# Mutating a minibinder against a DUF1854 protein

The target is a DUF1854 domain-containing protein from a Poribacteria bacterium, possibly just one domain of it: MMKTEEVRLLDPKKVKLFRNEFNELSLEYEGRRYDNISVLKAFPLSASTCYIALIDEDDKEIGMIEEIHLMSDKSRRVLEEELSKRYVIPKIIRVLEVDEIFGMPIWRVVTDRGERTIELKSRHDAKLLPSGRVIIRDMDGNRYEIPNFWEMDPRSRGLIETEL

The starting design is a 79-residue minibinder: MSKEIKEFEKLKEEADDKIIFDNPSEDSGATEEEKEEFKKELKKIMKKLKKLKKKLKNKDLKYLVQFIIMQLENIIKNL

Here is the predicted structure of the unmutated complex.
């Protein structure tokens, strides 16, 4: 078992994440407090929730969280908010129209960042993950997310169901 | 340190993208040629990650890079 020399795996049940008075991400762990910390993931899009690195304000390692779902609900929500800020991806709220030109799907959607027309190279550029998350890649390499396909309105689901 | 984090983010996004969109193991019609090309692409990313790992000083970042490398190796093994 050659994990790594001196990587500290944090006990997720002891991790207390919160926003301080300056709205910075803060950690309290085993009697120590760290302010203005950063969080990094290995796989931001493939829906992995493992292996979150916590880094202090001086870019020094604090430790890692292996499974975030074992954290308290309060700390997990703060962590998820911070990760979504760091790994920004437009979220598709509704699908207005799906067309196809020369085998290339074209989706007209409403996102949390405004209305967009997404041109895909093929149906292989929209992937439904086991969690219900859909990741879409346009021709320019920009990425979009449907947070939960099964929770979309029926019209949106009907428009894209055959594209997944 | 900031440069290292940016390079890490670029390489992991490249790897994540390949895993999500280009992995032929879920395509029952994938040819051996397509599988070999995918393996070559993953190996290129792994070379860059191994090079990054050698120069990294942050232990958490090294650990994340190592996990990405191991995941890519496992995908290659199972193709």
């Amino acid at each position: 078992m050659m994990k790594t020399e001196e990587v500290r795996l944090l006990d997720p049940k002891k991790v207390k994440l919160f926003r301080n008075e300056f709205n910075e991400l803060s950690l309290e762990y085993e009697g120590r407090r760290y302010d203005n910390i950063s969080v990094l993931k290995a796989f931001p899009l493939s829906a992995s929730t493992c292996y979150i690195a916590l880094i202090d304000e001086d870019d020094k390692e604090i430790g890692m969280i292996e499974e975030i779902h074992l954290m308290s609900d309060k700390s997990r929500r703060v962590l998820e908010e911070e990760l979504s800020k760091r790994y920004v991806i437009p979220k598709i709220i509704r699908v207005l129209e799906v067309d196809e030109i020369f085998g290339m799907p074209i989706w007209r959607v409403v996102t949390d960042r405004g209305e967009r027309t997404i041109e895909l190279k093929s149906r292989h550029d929209a992937k439904l993950l086991p969690s219900g998350r859909v990741i879409i890649r346009d021709m320019d390499g920009n990425r979009y997310e449907i947070p939960n396909f099964w929770e979309m309105d029926p019209r949106s689901r009907g428009l894209i169901e055959t594209e997944l | 340190m900031s440069k290292e984090i940016k390079e890490f983010e670029k390489l992991k996004e490249e790897a994540d993208d390949k895993i999500i969109f280009d992995n032929p193991s879920e395509d029952s019609g994938a040819t051996e040629e397509e599988k070999e090309e995918f393996k070559k692409e993953l190996k290129k990313i792994m070379k860059k990650l191994k090079k990054l790992k050698k120069k990294l000083k942050n232990k958490d970042l090294k650990y994340l890079v190592q996990f990405i490398i191991m995941q890519l190796e496992n995908i290659i093994k199972n193709l």

The binder's first helix lies along the target's Leu40 to Ser46 stretch and reaches Arg86, Tyr87, Arg137 and Arg143. Its third helix and the preceding loop meet the target around Tyr51, Asp59, Glu61 and Met64.

Every structure and binding outcome here is computed, not measured. Each candidate is compared with the template, meaning the best design so far.

## Gln66 to Phe

Is Gln66 to Phe worth keeping? It is optional, since predicted binding is about the same. In the binder's third helix, Gln66 has no steady contact, while Phe rests against the target's Met2. The added contact brings no evident benefit, and the template stays.

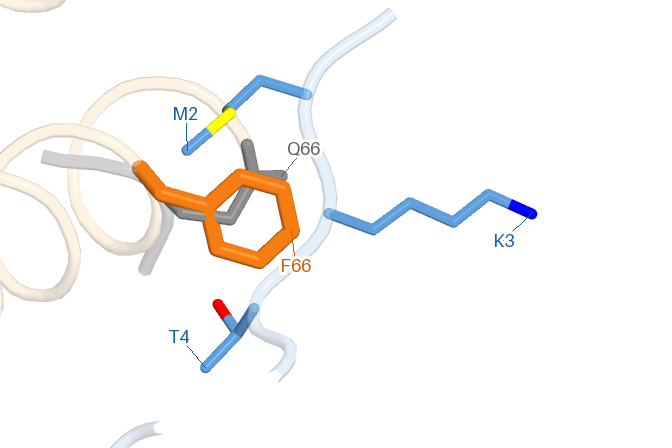
Gln66 to Phe near the target's Met2, Lys3 and Thr4, with the old side chain gray, the new one orange and target residues blue. Dashes in these pictures mark polar contacts in a single prediction; the description keeps to bonds found in a majority of the models.

## Asp16 to Glu, Asp17 to Asn and Ile69 to Asp

Do these mutations help or hurt? They help predicted binding, and this candidate becomes the template.

In the first helix, Glu16 keeps Asp's packing on the target's Phe43 and Leu45 and its hydrogen bonds to Leu45 and Ser46. The longer side chain also forms a salt bridge with the target's Arg143, while binder residue 17 trades its own bridge to that arginine for a hydrogen bond. Position 69, in the third helix, has no steady contact either way. The credit belongs to the set.

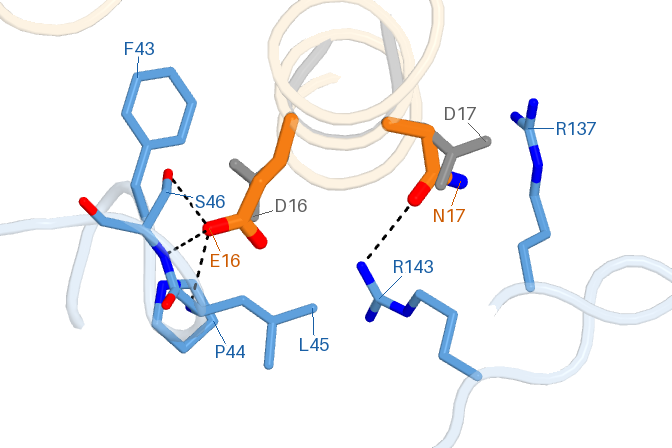
Asp16 to Glu and Asp17 to Asn beside the target's Phe43, Leu45, Ser46 and Arg143.

## Gln66 to Phe on the new template

Does Gln66 to Phe impair binding now? Yes, severely, the prediction says. Here Gln66 already sits against the target's Met2, and Phe only grazes it. The binder's Glu16 also loses a hydrogen bond to the target's Ser46. A mutation tolerated in one template can be costly in another, so Gln stays.

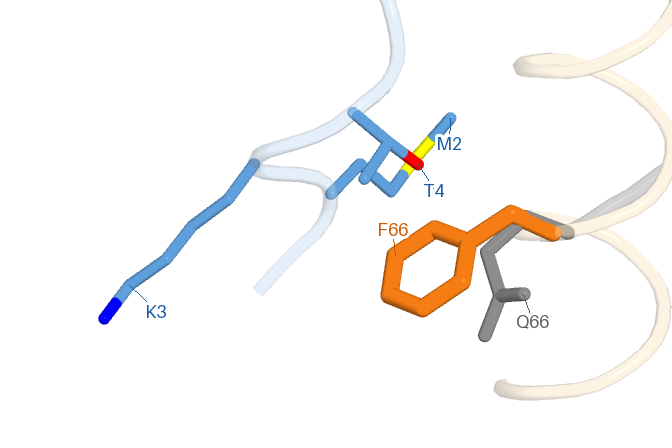
Gln66 to Phe near the target's Met2, Lys3 and Thr4.

## Ile19 to Asn, Asp60 to Thr and Gln71 to Trp

Is this candidate better, worse or tied? Far worse in predicted binding, so it is dropped.

Ile19, in the first helix, leans on the target's Phe43, a contact that polar Asn gives up. The binder's loop residue Asp60 nestles against the target's Ala53, Glu61, Gly63 and Met64, whereas Thr merely brushes Glu61. Third-helix position 71 touches Phe43 as either Gln or Trp. Lost packing may explain the result, but no single mutation can be blamed.

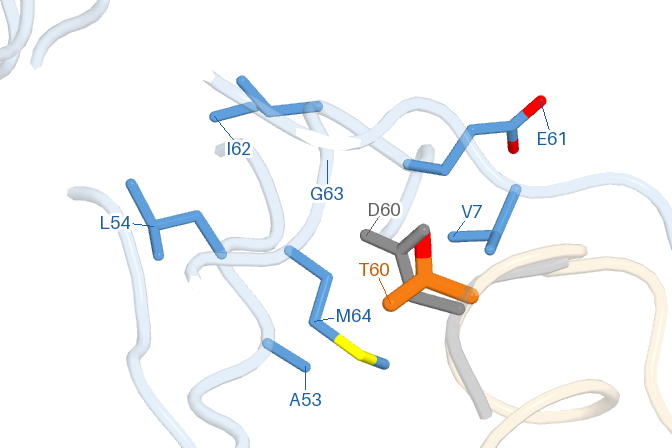
Asp60 to Thr among the target's Ala53, Glu61, Gly63 and Met64.

## Lys12 to Ser

Would Lys12 to Ser outcompete the template? Plausibly yes: it is predicted to bind better, and takes over as template.

From the first helix, Lys12 lies against the target's Ala42 and Pro44 and hydrogen-bonds to Tyr87 and the Lys41 backbone. Ser replaces all this with a hydrogen bond to the target's Phe43 backbone, and the binder's Phe8 settles onto Ala42. A small side chain may let the helix sit more comfortably, even though Glu16 loses its bridge to the target's Arg143.

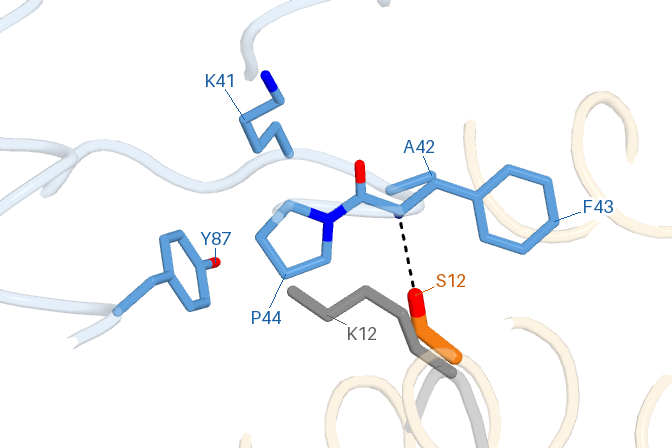
Lys12 to Ser beside the target's Lys41, Ala42, Phe43, Pro44 and Tyr87.

## Asp60 to Asn

Does Asp60 to Asn send binding up, down or nowhere? The prediction is flat, leaving the template unchanged. Asn keeps this loop position's packing and its hydrogen bond to the target's Gly63 backbone, and adds another to the Leu54 backbone. The negative charge appears dispensable.

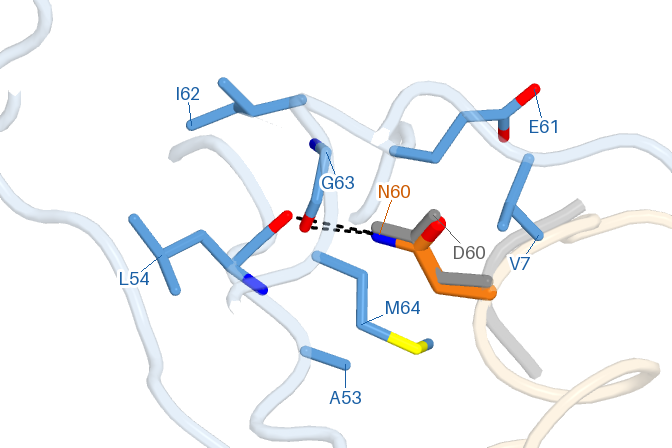
Asp60 to Asn among the target's Ala53, Leu54, Glu61, Gly63 and Met64.

## Tyr63 to Ser

Should Tyr63 to Ser go forward? No; it is predicted to weaken binding greatly. Tyr63, in the third helix, covers the target's Val7, Tyr51 and Met64. Ser keeps Val7 and Met64 and hydrogen-bonds to Glu61 and the Glu6 backbone, but loses Tyr51. New polar bonds seem a poor substitute for a broad aromatic ring on this largely nonpolar patch.

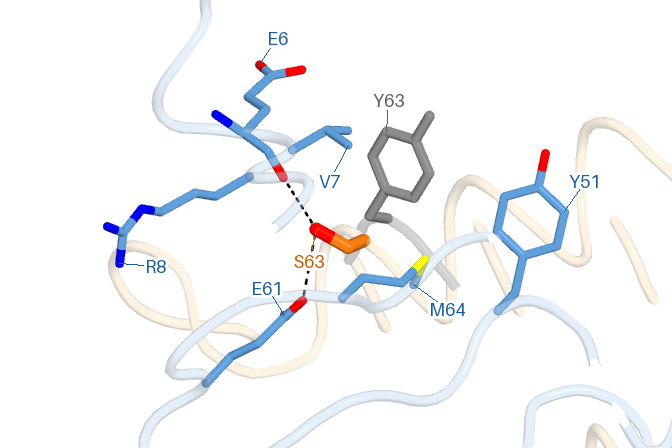
Tyr63 to Ser near the target's Glu6, Val7, Tyr51, Glu61 and Met64.

## Ser2 to Arg

Does Ser2 to Arg help or hurt? It hurts predicted binding badly, and Ser stays. At the binder's N-terminus, Ser2 hydrogen-bonds through its backbone to the target's Asp59. Arg swaps that for packing and a salt bridge with the same residue. Farther along, the binder's Phe8 and Ile19 lose the target's Ala42 and Phe43, so the charge pair may come at the expense of how the helix sits.

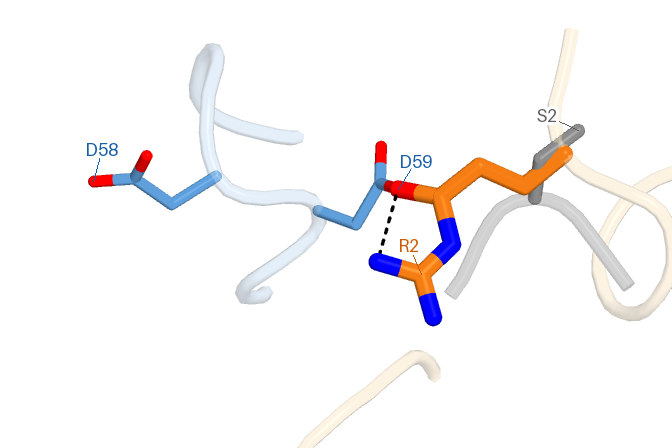
Ser2 to Arg beside the target's Asp58 and Asp59.

## Lys59 to Gly

Is binding impaired by Lys59 to Gly? Yes, heavily in the prediction, so the template stands. This binder loop residue lies against the target's Glu61, and Gly substitutes a backbone-to-backbone hydrogen bond. The binder's neighboring Asn58 loses its bond to the target's Asp59 backbone. Gly may leave the loop too flexible, besides removing a positive charge near acidic residues.

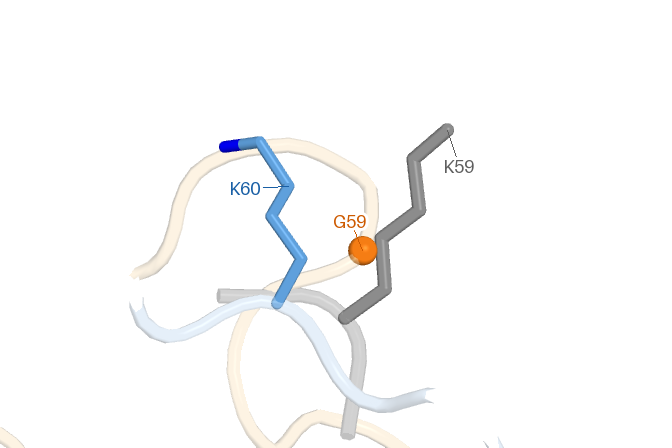
Lys59 to Gly near the target's Lys60, with the old binder laid onto the new pose.

## Met1 to Arg, Ala15 to Ser and Asp60 to Gly

Better, worse or a tie for this combination? A predicted tie, and the template is kept.

The terminal Met1 only skims the target's Asp59. Arg forms a salt bridge there and hydrogen-bonds to Ser38, but approaches the like-charged Arg86. In the first helix, Ser15 loosens Ala's contact with the target's Phe43, and Gly60 retains only faint traces of Asp's loop contacts. Gains and losses may cancel, but Asp60 looks replaceable in this setting.

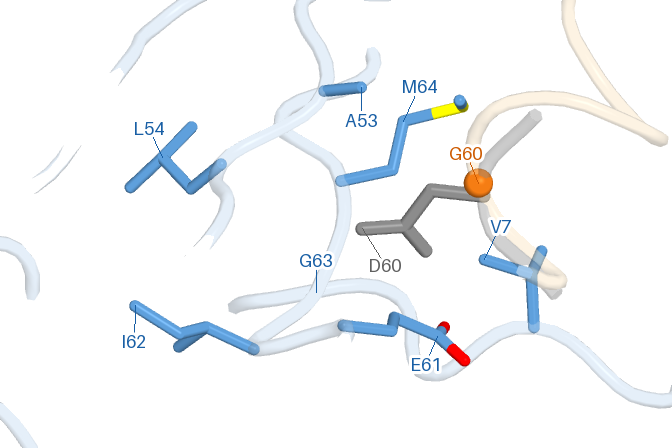
Asp60 to Gly among the target's Val7, Ala53, Glu61 and Met64.

## Ile76 to Glu

Would Ile76 to Glu beat the template? Plausibly yes, by a wide predicted margin, and it becomes the new template.

Neither side chain, late in the third helix, makes steady contact with the target, yet the pose shifts. The binder's Phe8 and Glu9 gain packing on the target's Leu40, and Met1 reaches Ser38. Binder residues Ser12 and Ile19 lose their contacts with the target's Phe43. The effect is presumably indirect, as the contacts do not show why Glu favors this arrangement.

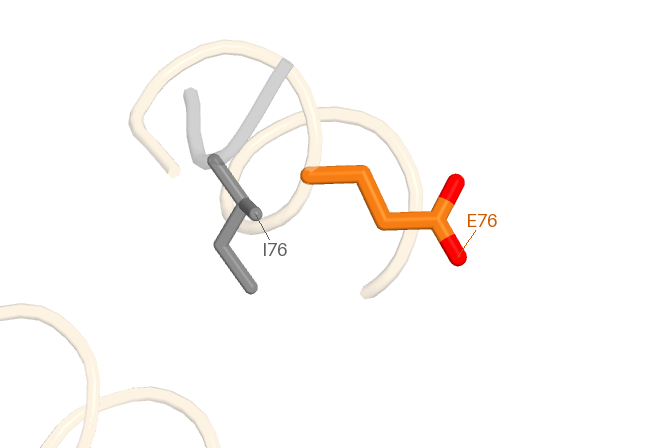
Ile76 to Glu, with the old binder laid onto the new pose and no target residue close enough to draw.

## Glu9 to Leu

Up, down or flat for Glu9 to Leu? Predicted binding goes sharply down, so Glu stays. In the first helix, Glu9 touches the target's Leu40 and Tyr87, hydrogen-bonds to that tyrosine and forms a salt bridge with Arg86. Leu contacts Leu40 and Pro44 but can make neither polar link, which probably accounts for the loss.

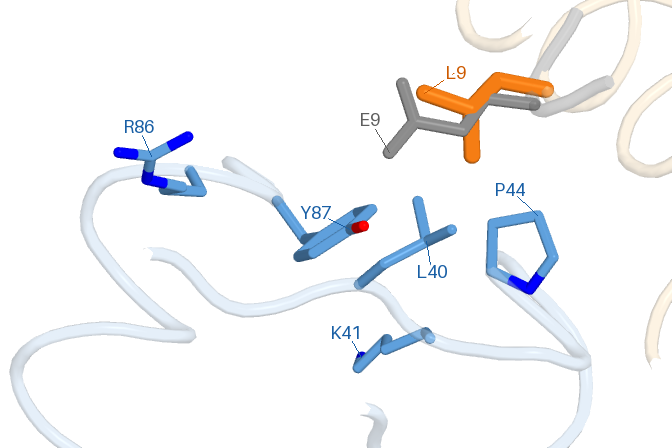
Glu9 to Leu among the target's Leu40, Pro44, Arg86 and Tyr87.

## Glu16 to Leu

Does Glu16 to Leu deserve a place in the design? No; it is expected to undermine binding severely. Leu still meets the target's Phe43 and Leu45, but loses Glu's hydrogen bonds to the Leu45 and Ser46 backbone and the Ser46 side chain. This target loop seems to need an acceptor for its hydrogen-bond donors, which a hydrocarbon cannot supply.

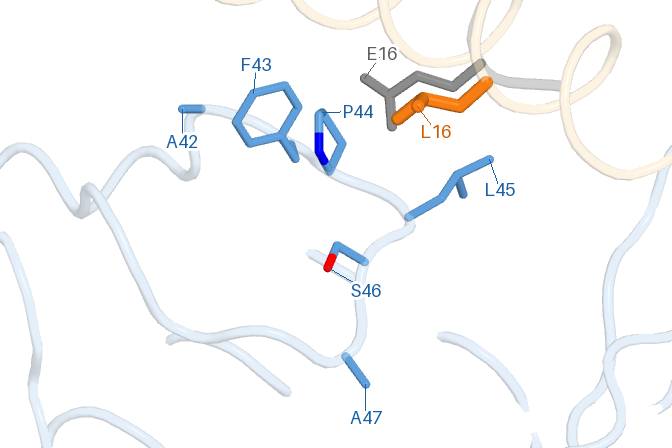
Glu16 to Leu against the target's Phe43, Pro44, Leu45 and Ser46.

## Ser2 to Lys, Phe8 to Met and Leu61 to Met

Do these changes help or hurt? They hurt predicted binding and are left behind. Lys2 loses Ser's backbone bond to the target's Asp59. In the first helix, Met8 gives up Phe's packing on the target's Leu40 and Ala42. In the binder's loop, Met61 lacks even Leu's glancing contact with Asp59. Each position loses something, so the cause cannot be singled out.

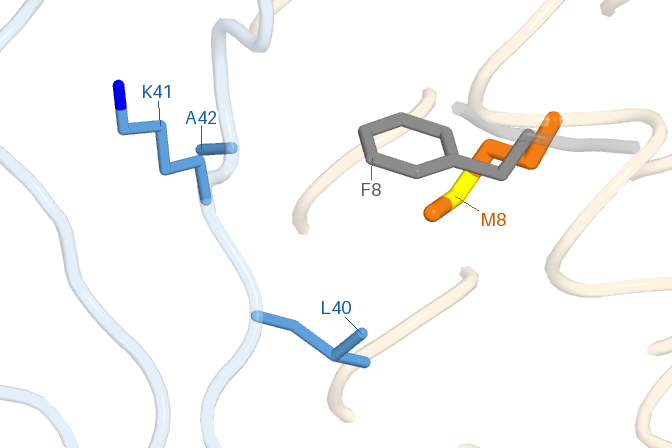
Phe8 to Met near the target's Leu40, Lys41 and Ala42.

## Glu16 to Asp

Is binding impaired by returning Glu16 to Asp? Yes, it is predicted to be weaker, and Glu remains. Asp preserves the hydrogen bonds to the target's Leu45 and Ser46 but no longer packs against Ser46. The penalty is milder than with Leu, suggesting that the carboxylate matters most and Glu's extra length improves the fit.

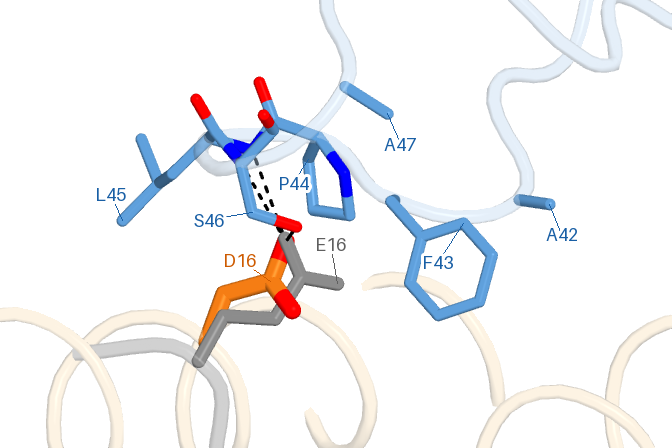
Glu16 to Asp against the target's Phe43, Pro44, Leu45 and Ser46.

## Ser12 to Ala, Asn17 to Ser and Phe67 to Trp

Does this candidate come out better, worse or level? Far worse in predicted binding, so it is set aside.

Ala12 still touches the target's Pro44, and Ser17 still hydrogen-bonds to Arg143. In the third helix, Phe67 fits among the target's Leu40, Lys41, Ala42, Ala53 and Met64, while Trp loses Lys41 and Ala42. The binder's Phe8 also leaves Leu40. The larger ring may fit poorly, though it is not tested alone.

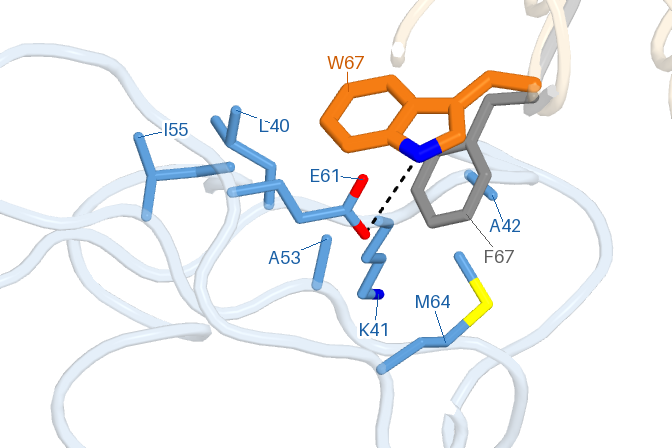
Phe67 to Trp among the target's Leu40, Lys41, Ala42, Ala53 and Met64.

## Phe8 to Leu

Would Phe8 to Leu outcompete the template? No, it is predicted to lose by a long way, and Phe stays. Phe8 rests on the target's Leu40 and Ala42, whereas Leu, like Met earlier, makes no steady contact. Hydrophobicity alone seems insufficient without the ring's reach and flat face.

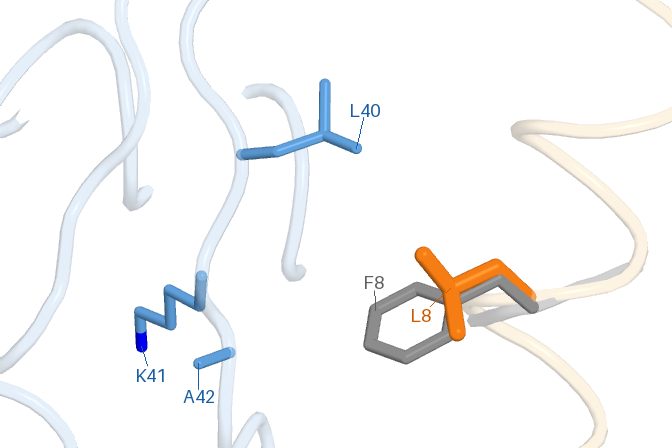
Phe8 to Leu near the target's Leu40, Lys41 and Ala42.

## What this target wants

The best design carries Lys12 to Ser, Asp16 to Glu, Asp17 to Asn, Ile69 to Asp and Ile76 to Glu. It has a confidently modelled interface and is predicted to bind far better than the start: MSKEIKEFEKLSEEAENKIIFDNPSEDSGATEEEKEEFKKELKKIMKKLKKLKKKLKNKDLKYLVQFIDMQLENIEKNL

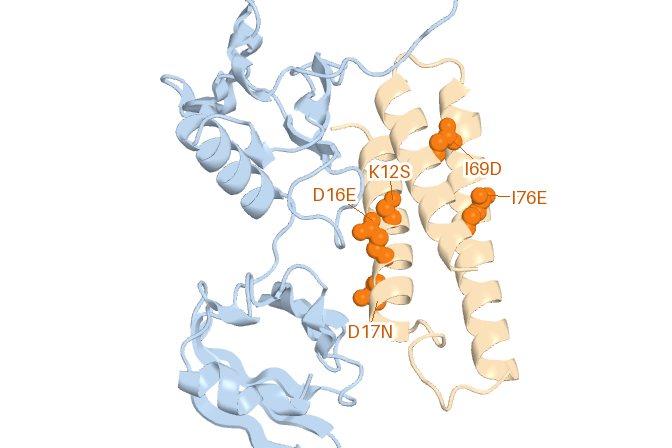
The final complex, with the target pale blue, the binder pale orange and side chains that differ from the start as orange spheres.

The predictions favor aromatic side chains around the target's Leu40. Binder Phe8 has direct support, Phe67 fills the neighboring hollow, and Tyr63 mattered in the earlier pose and now touches Leu40 too. They also favor two acidic anchors on the binder: Glu9 for the target's Arg86 and Tyr87, and Glu16 for its Leu45–Ser46 loop. Small Ser is preferred to Lys at binder position 12, and Glu to Ile at 76, away from the interface.

The binder's Ile20 and Phe21 extend the packing toward the target's Lys127, while its Glu13, Asp22 and Glu26 pair with the target's Arg143, Arg137 and Lys127, though none was varied.

The predictions argue against replacing the binder's acidic anchors with Leu, shrinking its aromatic residues, or introducing a long basic side chain at 2, Gly at 59 or Phe at 66. An extra salt bridge or hydrogen bond tends not to pay when the surrounding packing is lost.